The target is the phage tail tube protein GTA-gp10 from Kordiimonas sediminis.

Target sequence: MAIPLLGEKTLPWSDGALTLRLSIGTMMELEDHMNMGLMTALQTRFADMTIRDLVMLLLAMTGRDFRDPQLIRNVAAELPRNDIAQTMLAVAECLQANLAPQLTPLTQGDDSAAQP

Starting antibody Fv, numbered sequentially along each chain: VH: QVQLTESGPGLVAPSQSLSITCTVSGFSLTSYAVHWVRQPPGKGLEWLVVINRSGNAAYNSALKSRLSISKDNSKSQVFLKMNSLQTDDTAMYYCARLISDSYWGQGTTLTVSS VL: DIELTQSPATLSVTPGDSVSLSCRASQSVFMFFHWYQQKSHESPRLLIKYAAFLESGIPSRFSGSGSGTDFTLSINSVETEDFGMYFCQQQSSLPLTFGGGTKLEIK

Modelled complex:
Amino acid sequence: MAIPLLGEKTLPWSDGALTLRLSIGTMMELEDHMNMGLMTALQTRFADMTIRDLVMLLLAMTGRDFRDPQLIRNVAAELPRNDIAQTMLAVAECLQANLAPQLTPLTQGDDSAAQP
Amino acid sequence: QVQLTESGPGLVAPSQSLSITCTVSGFSLTSYAVHWVRQPPGKGLEWLVVINRSGNAAYNSALKSRLSISKDNSKSQVFLKMNSLQTDDTAMYYCARLISDSYWGQGTTLTVSS
Amino acid sequence: DIELTQSPATLSVTPGDSVSLSCRASQSVFMFFHWYQQKSHESPRLLIKYAAFLESGIPSRFSGSGSGTDFTLSINSVETEDFGMYFCQQQSSLPLTFGGGTKLEIK
Repeated sequence: MAIPLLGEKTLPWSDGALTLRLSIGTMMELEDHMNMGLMTALQTRFADMTIRDLVMLLLAMTGRDFRDPQLIRNVAAELPRNDIAQTMLAVAECLQANLAPQLTPLTQGDDSAAQP
Repeated sequence: QVQLTESGPGLVAPSQSLSITCTVSGFSLTSYAVHWVRQPPGKGLEWLVVINRSGNAAYNSALKSRLSISKDNSKSQVFLKMNSLQTDDTAMYYCARLISDSYWGQGTTLTVSS
Repeated sequence: DIELTQSPATLSVTPGDSVSLSCRASQSVFMFFHWYQQKSHESPRLLIKYAAFLESGIPSRFSGSGSGTDFTLSINSVETEDFGMYFCQQQSSLPLTFGGGTKLEIK
């Protein structure tokens, strides 16, 4: 039995589907890697997002080591054989679902993702 | 199917308080936040407030001193209250489910006039 | 607050023309950016979500592009039912903000 987590997103992928999630621990690892806050990255680095950024986020959201060169190459090789636009949408939805409560320092967050 | 429906008094005098109710169906208020947005006649949309699934709220800072929001999860209702109404509070008032989704009520008109 | 500036304020076109509407954000909103259509006496209708993704049931003549601060809504071969107001919206941070609108009207 699987209990769906808030902010999870299912992405069709070559051999079935990927489950995207973004834990606080993973957010911290991404921030350490980028040497900036994730909210800052959304406003700066991700304003001109690279394919490498997309691959990094996809690896992080699937619980894989986004610093591993072999995993990076594997996902990069798979991207052209998958719907890149749908991948970007799923990543964006996952980011928004997990970051919305943390984007409003004057207010409590909004959680629009349904729990099944 | 997801639906939101607003109901309110229609016409109120200046300086009075407004209460508008949003009744939702097709989803639980324990799973989704609800937003309020208003639109003065012939003008753009202004976000007012959100109440999240836990009952916590965030307010448009320009209006925060006059707004409050609450909900009753068992009745599937969200309540917007606005104090000290002025004529420029005349607008269509919408409740909506936003962020990952886009479901809007049909809106309810508030006219503030003596 | 994140300010959204729409241009032009009004577009006068003949059915069959193709048009583009612009919206600029005062700071990056990444892809947390949406386009709405609003006809007289109706609530807003979502057209494009996350800058570029067509909402279910919206005709394919609508498309969106952009990321960060500069966003474009394109309508290929405008139809008579497309006349009305168009608003952009960001959902990157609270307060949620909307652009001032572009009115698409018949020439």

All structures and outcomes here come from computational prediction, and none has been measured in an assay.

The first variant takes the starting antibody as its template and changes heavy Tyr59 to His and light Ser28 to Arg. Tyr59 has no lasting contact with the target, while Ser28, in CDR-L1, rests against target Gln43. The variant is a poorer predicted binder and is dropped. His59 stays clear of the target, Arg28 only grazes target Gln43, Ala47 and Asp48, and the antibody moves, separating light Tyr50 from target Ala92. The long arginine may fit poorly where serine sat close.

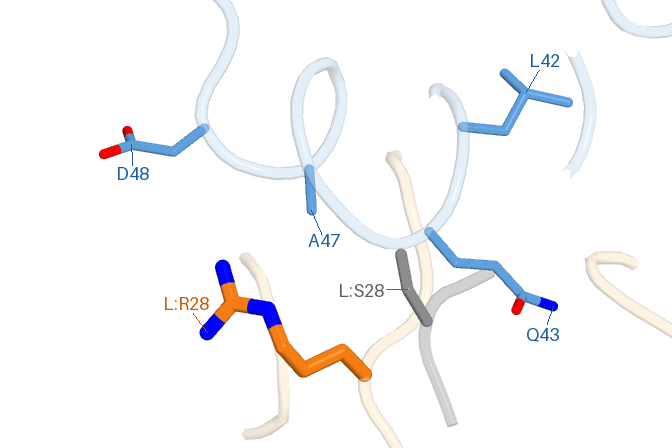
Light Ser28 to Arg near target Gln43, Ala47 and Asp48, with the old side chain in gray, the new one in orange and target residues in blue. These views use one predicted model apiece and draw its polar contacts as dashes; a bond that most other predictions lack is treated as absent in the text.

Heavy Ile99 to Arg is next combined with light Ser28 to Thr. Ile99, in CDR-H3, lies against target Gln96, and Ser28 against target Gln43. Predicted binding is sharply reduced, and the template stays. The model cannot place this antibody reliably, so new contacts are unknown. A long, charged side chain at heavy 99 or a branched one at light 28 could be responsible.

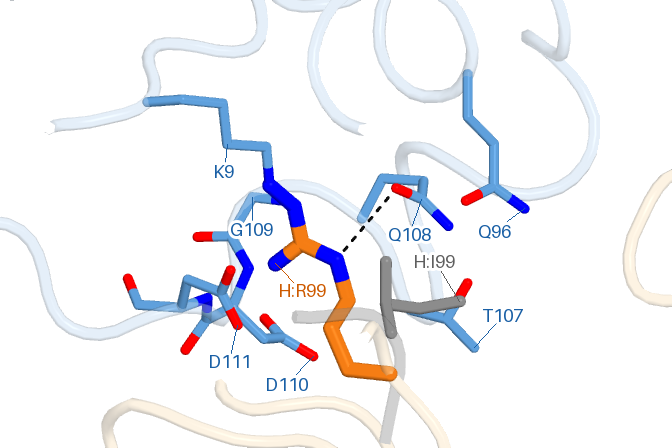
Heavy Ile99 to Arg, with target Lys9, Gln96 and Thr107 through Asp111.

Another variant carries heavy Ala33 to Gly and light Tyr50 to Leu. Ala33 makes no regular contact. Tyr50, in CDR-L2, covers target Leu89, Ala92 and Glu93, and both touches and hydrogen-bonds to target Gln96. This pair scores far below the template and is discarded. No dependable binding mode emerges. Leucine lacks the broad ring and hydroxyl of tyrosine, a plausible cause, although glycine could also loosen CDR-H1.

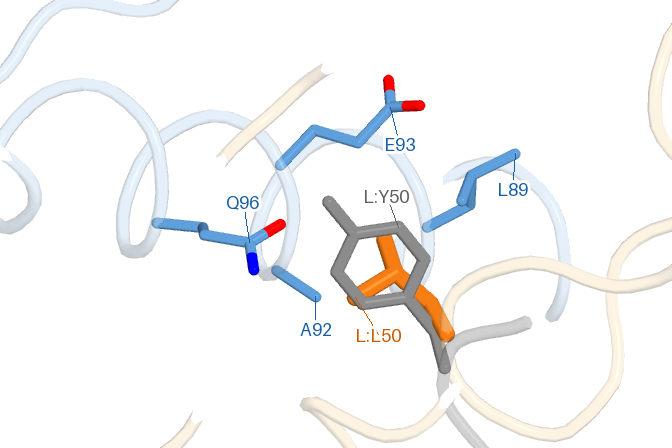
Light Tyr50 to Leu, with target Leu89, Ala92, Glu93 and Gln96.

Heavy Tyr59 to Asp accompanies heavy Ile99 to Asn, replacing a residue without steady contacts and one that touches target Gln96. Predicted binding is essentially unchanged, so the template is retained. Asp59 remains off the target, and Asn99 still meets target Gln96. As the antibody resettles, heavy Ser100 reaches target Glu93, while the light Gln91 backbone loses its hydrogen bond to target Gln96. Heavy 99 apparently need not be hydrophobic.

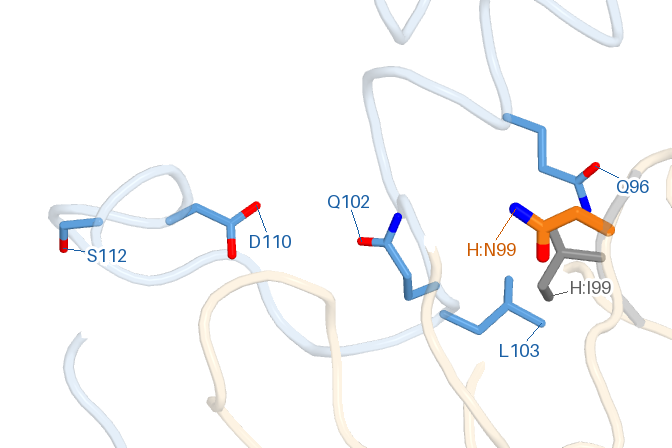
Heavy Ile99 to Asn, with target Gln96, Gln102 and Leu103.

Mutations in the two CDR3 loops follow: heavy Leu98 to Phe and light Ser92 to Gly. Leu98 has no consistent target contact, and Ser92 brushes target Leu103. The variant is a better predicted binder and becomes the template. Phe98 also lacks a steady contact, Gly92 now skims target Met39, and the shifted antibody loses the light Gln91 backbone bond to target Gln96. These contacts do not explain the gain, which may arise from altered loop shapes.

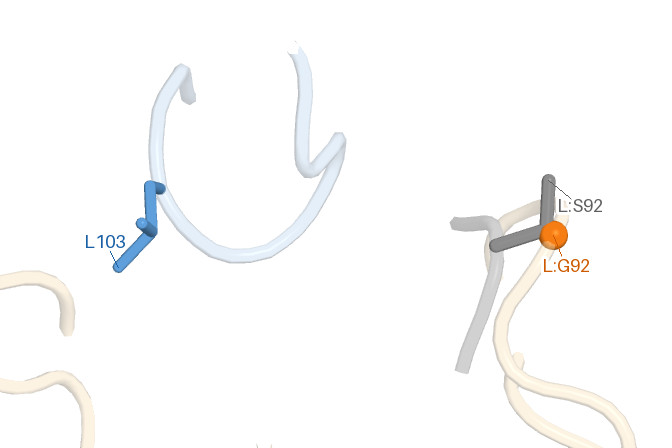
Light Ser92 to Gly beside target Leu103.

On this template, heavy Ala57 to Leu is paired with light Phe30 to Val. Ala57, in CDR-H2, lightly touches target Pro105, Thr107 and Asp111. Phe30 sits in a hydrophobic patch formed by target Leu42, Phe46, Met49, Ala92 and Leu95. The mutations are expected to hurt badly and are not kept. The complex becomes too uncertain to assign contacts. Valine is probably too small to fill the patch, though Leu57 may contribute.

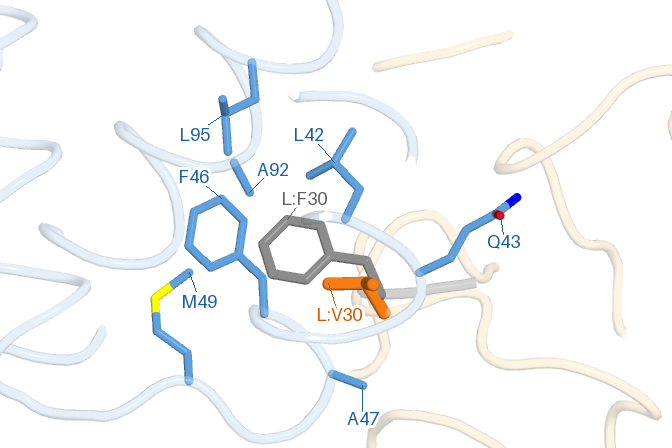
Light Phe30 to Val, overlaid on the template's pose, with target Leu42, Phe46, Met49, Ala92 and Leu95.

Heavy Ala57 to Thr comes with heavy Phe98 to Leu, which restores the starting residue. Ala57 has only its glancing contacts around target Pro105, and Phe98 has no steady ones. The variant scores below the template, which stands. The antibody moves, Thr57 grazes only target Pro105, and Leu98 gains no contact. The result is consistent with an indirect benefit from Phe98, but Thr57 could equally account for it.

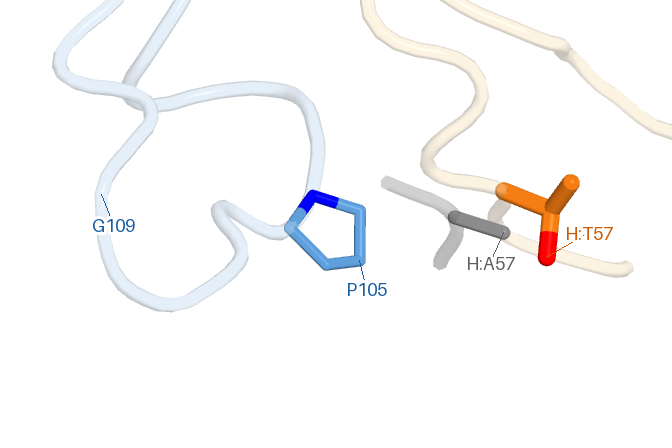
Heavy Ala57 to Thr, with target Pro105 and Gly109.

Light Phe53 to Tyr and light Leu94 to Val are tested together. Phe53, in CDR-L2, lies over target Ala85 and Leu89, whereas Leu94 has no persistent contact. Predicted binding is reduced, and neither mutation is adopted. In a shifted complex, Tyr53 keeps both neighbors and adds a hydrogen bond to the target Ala85 backbone, while Val94 stays unengaged. The contacts leave the decline unexplained, and show that an extra hydrogen bond need not mean a better prediction.

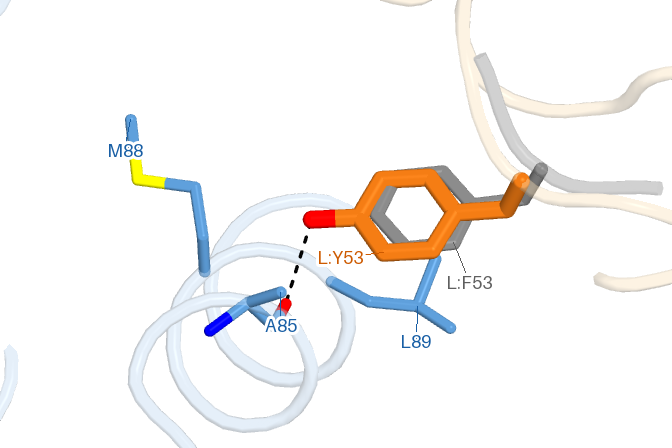
Light Phe53 to Tyr, with target Ala85, Met88 and Leu89.

Heavy Phe98 to Tyr is joined by light Met31 to Ser. Phe98 does not regularly touch the target, but Met31, in CDR-L1, leans on target Met88 and Ala92. The result is a much poorer predicted binder, and the template is kept. The model finds no trustworthy arrangement. Small, polar serine would probably leave that nonpolar surface uncovered, and the added hydroxyl at heavy 98 might also disturb its loop.

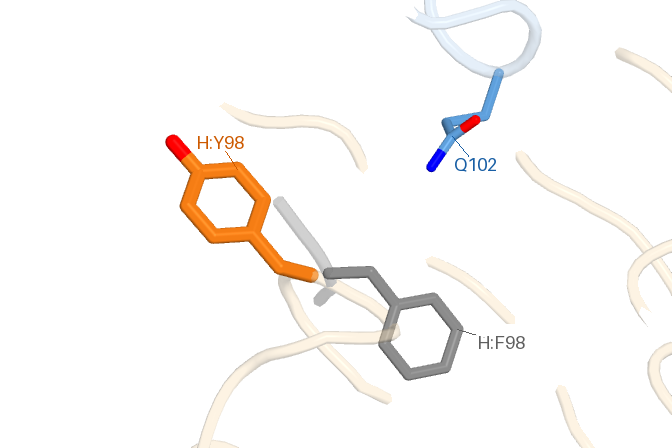
Heavy Phe98 to Tyr, overlaid on the template's pose, near target Gln102.

The next mutations are light Phe32 to Tyr and light Leu96 to Pro. Phe32 contacts target Leu42, Leu95 and Gln96, and Leu96 has no stable partner on the target. Together they are expected to hurt and are set aside. Tyr32 retains target Leu42 and Gln96 and hydrogen-bonds to the target Ala92 backbone, but leaves target Leu95. Light Pro96 and heavy His35 reach target Leu103 as the antibody moves, and light Gln91 loses its side-chain hydrogen bond to target Gln96. The lost contacts may matter more than the new ones.

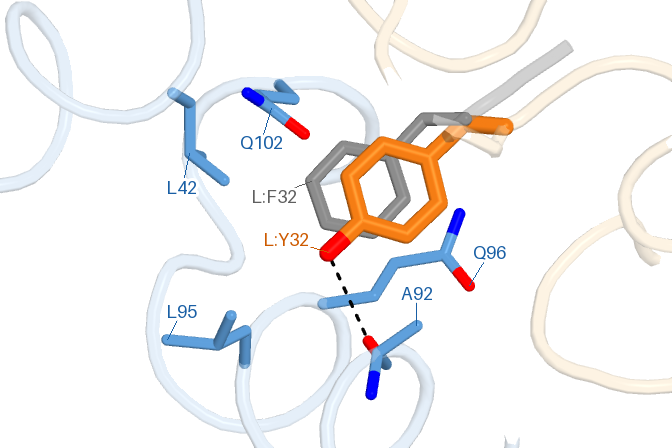
Light Phe32 to Tyr, with target Leu42, Ala92, Leu95 and Gln96.

Heavy Tyr59 to Met is combined with light Gly92 to Met. Tyr59 still makes no steady contact, and Gly92 only skims target Met39. Predicted binding is improved, and this variant becomes the template. Heavy Met59 stays off the target, but light Met92 settles against target Leu42 and Gln43. Heavy Ser100 gains a hydrogen bond to target Glu93, the light Ser28 backbone gains one to target Gln43, and light Phe32 touches target Ala92. The flexible, nonpolar Met92 probably extends coverage of the hydrophobic patch, although its effect is not isolated.

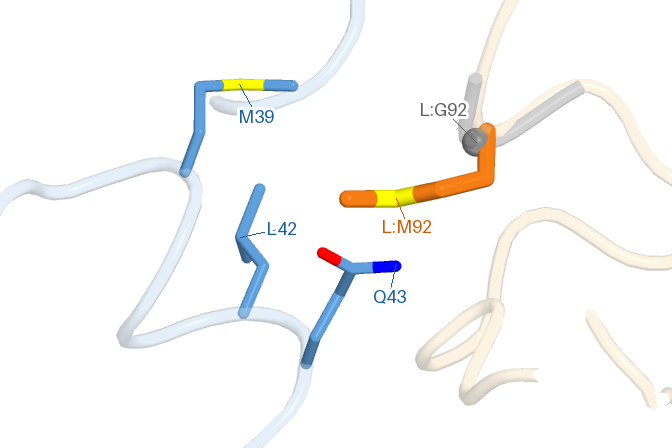
Light Gly92 to Met, with target Met39, Leu42 and Gln43.

From there, a variant introduces heavy His35 to Met and light Phe53 to Ile. His35, in CDR-H1, brushes target Gln102 and Leu103, while Phe53 covers target Ala85 and Leu89. It scores well below the template and is rejected. Met35 has no steady contact, and Ile53 keeps only target Leu89. The antibody shifts, breaking the heavy Ser100 bond to target Glu93 and parting light Phe30 from target Ala92. Isoleucine may cover this helix less well than a flat ring.

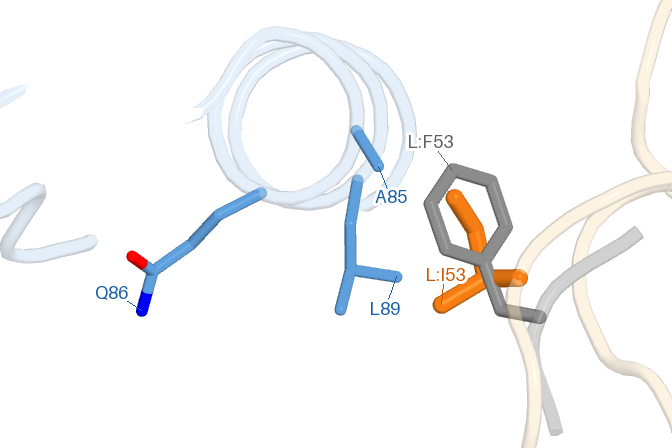
Light Phe53 to Ile, with target Ala85, Gln86 and Leu89.

Heavy Val50 to Leu is tried with light Gln91 to His. Val50, in CDR-H2, grazes target Gln102, and Gln91, in CDR-L3, hydrogen-bonds to target Gln96. The variant is a poorer predicted binder, leaving the template in place. Leu50 lightly touches target Gln102 and Leu103. His91 lies against target Gln96 and bonds to it through both backbone and side chain, but heavy Ile99 loses that residue. The rigid ring may gain its contacts at the expense of Ile99.

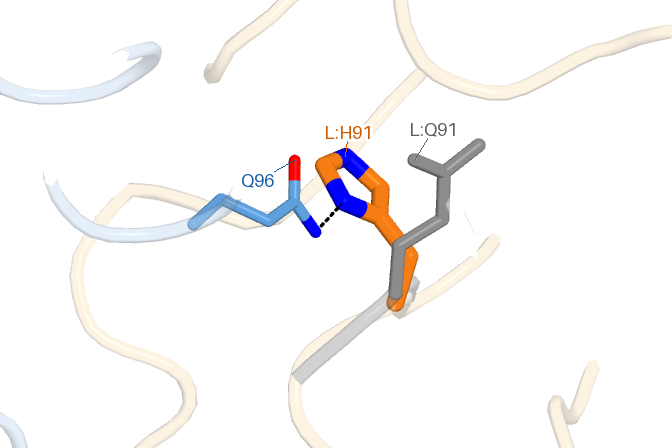
Light Gln91 to His beside target Gln96.

Heavy Phe98 to Lys and light Phe32 to Leu each replace an aromatic residue. Phe98 now brushes target Leu103, and Phe32 nestles among target Leu42, Ala92, Leu95 and Gln96. Predicted binding is greatly reduced, and the template is unchanged. No reliable complex is obtained. Leucine may not fill the space of the light-chain ring, and lysine may bring a charge into poorly exposed surroundings.

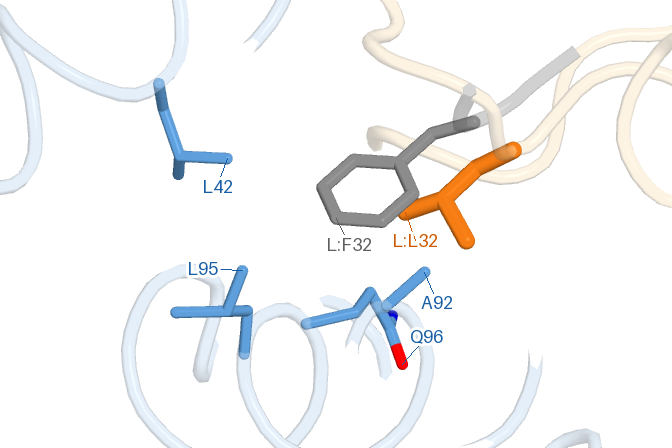
Light Phe32 to Leu, with target Leu42, Ala92, Leu95 and Gln96.

Light Phe32 to Asn is paired with light Leu94 to Gly. Phe32 has the same contacts as before, and Leu94, in CDR-L3, now rests on target Gln102. This combination scores far below the template and is not carried forward. Its position on the target is unresolved. Polar asparagine is probably a poor match for the target's leucines, and glycine removes the side chain that met target Gln102.

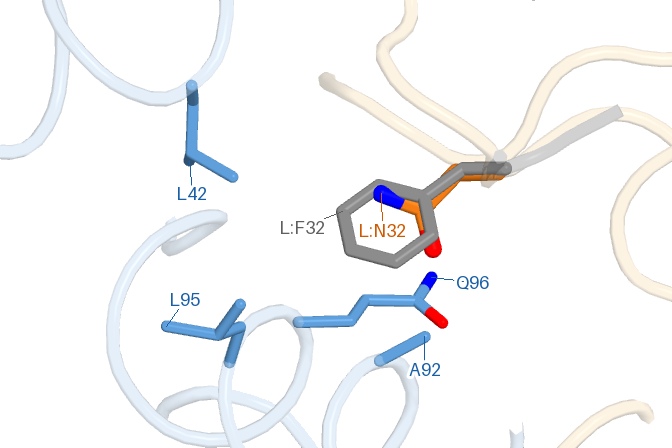
Light Phe32 to Asn, with target Leu42, Ala92, Leu95 and Gln96.

Light Phe30 to Leu and light Phe32 to Trp shrink one CDR-L1 side chain and enlarge another. Both phenylalanines touch target Leu42, Ala92 and Leu95, with Phe30 also reaching target Phe46 and Met49, and Phe32 target Gln96. The variant is a far poorer predicted binder and is discarded. The model cannot settle on a binding mode. Both replacements are hydrophobic, which suggests that shape matters here as well as nonpolar character.

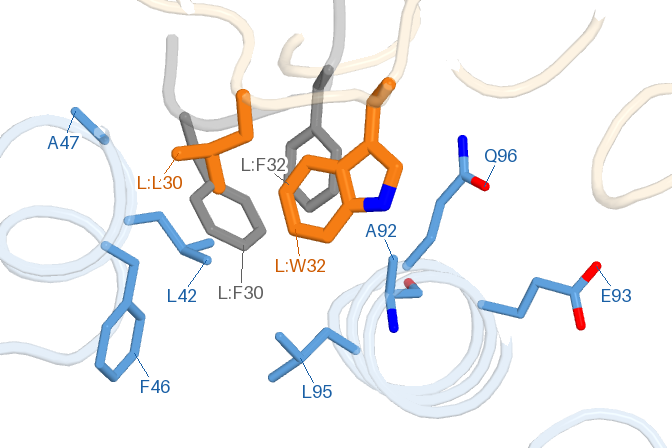
Light Phe30 to Leu and Phe32 to Trp, with target Leu42, Phe46, Ala92, Leu95 and Gln96.

Heavy Val50 to Leu returns alongside light Ser28 to Glu. Val50 grazes target Gln102, while Ser28 lies against target Gln43, with hydrogen bonds involving the backbone of each. The pair is expected to hurt severely, and the template remains. No credible placement is found. The earlier Leu50 variant lost less, which casts suspicion on Glu28. Like the arginine and threonine tried there, it may be unable to reproduce the close fit of serine.

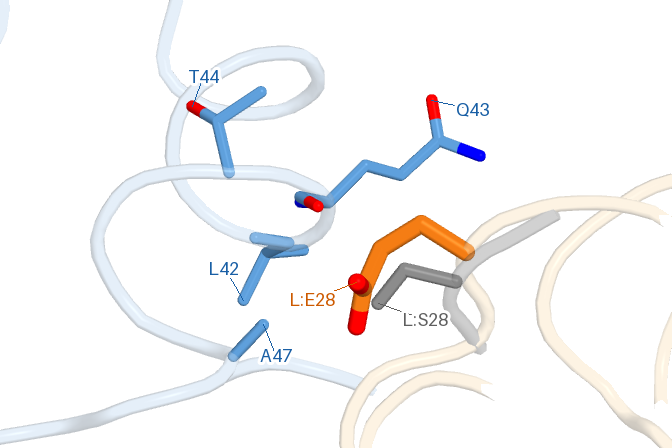
Light Ser28 to Glu, overlaid on the template's pose, with target Leu42, Gln43, Thr44 and Ala47.

The best design overall carries heavy Tyr59 to Met, heavy Leu98 to Phe and light Ser92 to Met. It is a far better predicted binder than the starting antibody, although its modelled interface is only moderately certain.

Final sequence: VH: QVQLTESGPGLVAPSQSLSITCTVSGFSLTSYAVHWVRQPPGKGLEWLVVINRSGNAAMNSALKSRLSISKDNSKSQVFLKMNSLQTDDTAMYYCARFISDSYWGQGTTLTVSS VL: DIELTQSPATLSVTPGDSVSLSCRASQSVFMFFHWYQQKSHESPRLLIKYAAFLESGIPSRFSGSGSGTDFTLSINSVETEDFGMYFCQQQMSLPLTFGGGTKLEIK

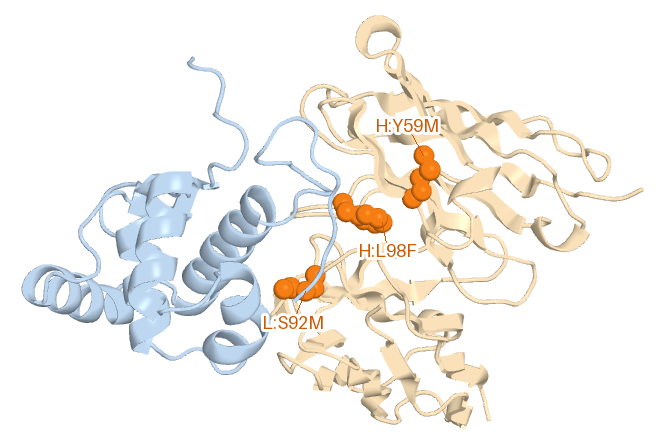
The final complex, with the target in pale blue, the antibody in pale orange and side chains that differ from the start as orange spheres.

The predictions favor a binder that covers the target's helical hydrophobic surface, mainly with the light chain. Light Phe30 and Phe32 occupy the patch around target Leu42, Phe46, Ala92 and Leu95, flanked by light Met31 on target Met88 and light Met92 on target Leu42 and Gln43. Light Tyr50 and Phe53 supply rings over target Leu89. Polar contacts border this core: light Tyr50 and Gln91 bond to target Gln96, heavy Ser100 to target Glu93, and the small light Ser28 to target Gln43. Heavy 99 accepts isoleucine or, in the one pairing tested, asparagine, and phenylalanine is favored at heavy 98 despite little direct contact.

Because mutations came in pairs, individual preferences remain inferences. The predictions argue against resizing the rings at light 30 and 32, replacing those at light 50 and 53 with aliphatic residues, enlarging light 28, placing positive charge at heavy 98 or 99, and trading established contacts for new hydrogen bonds.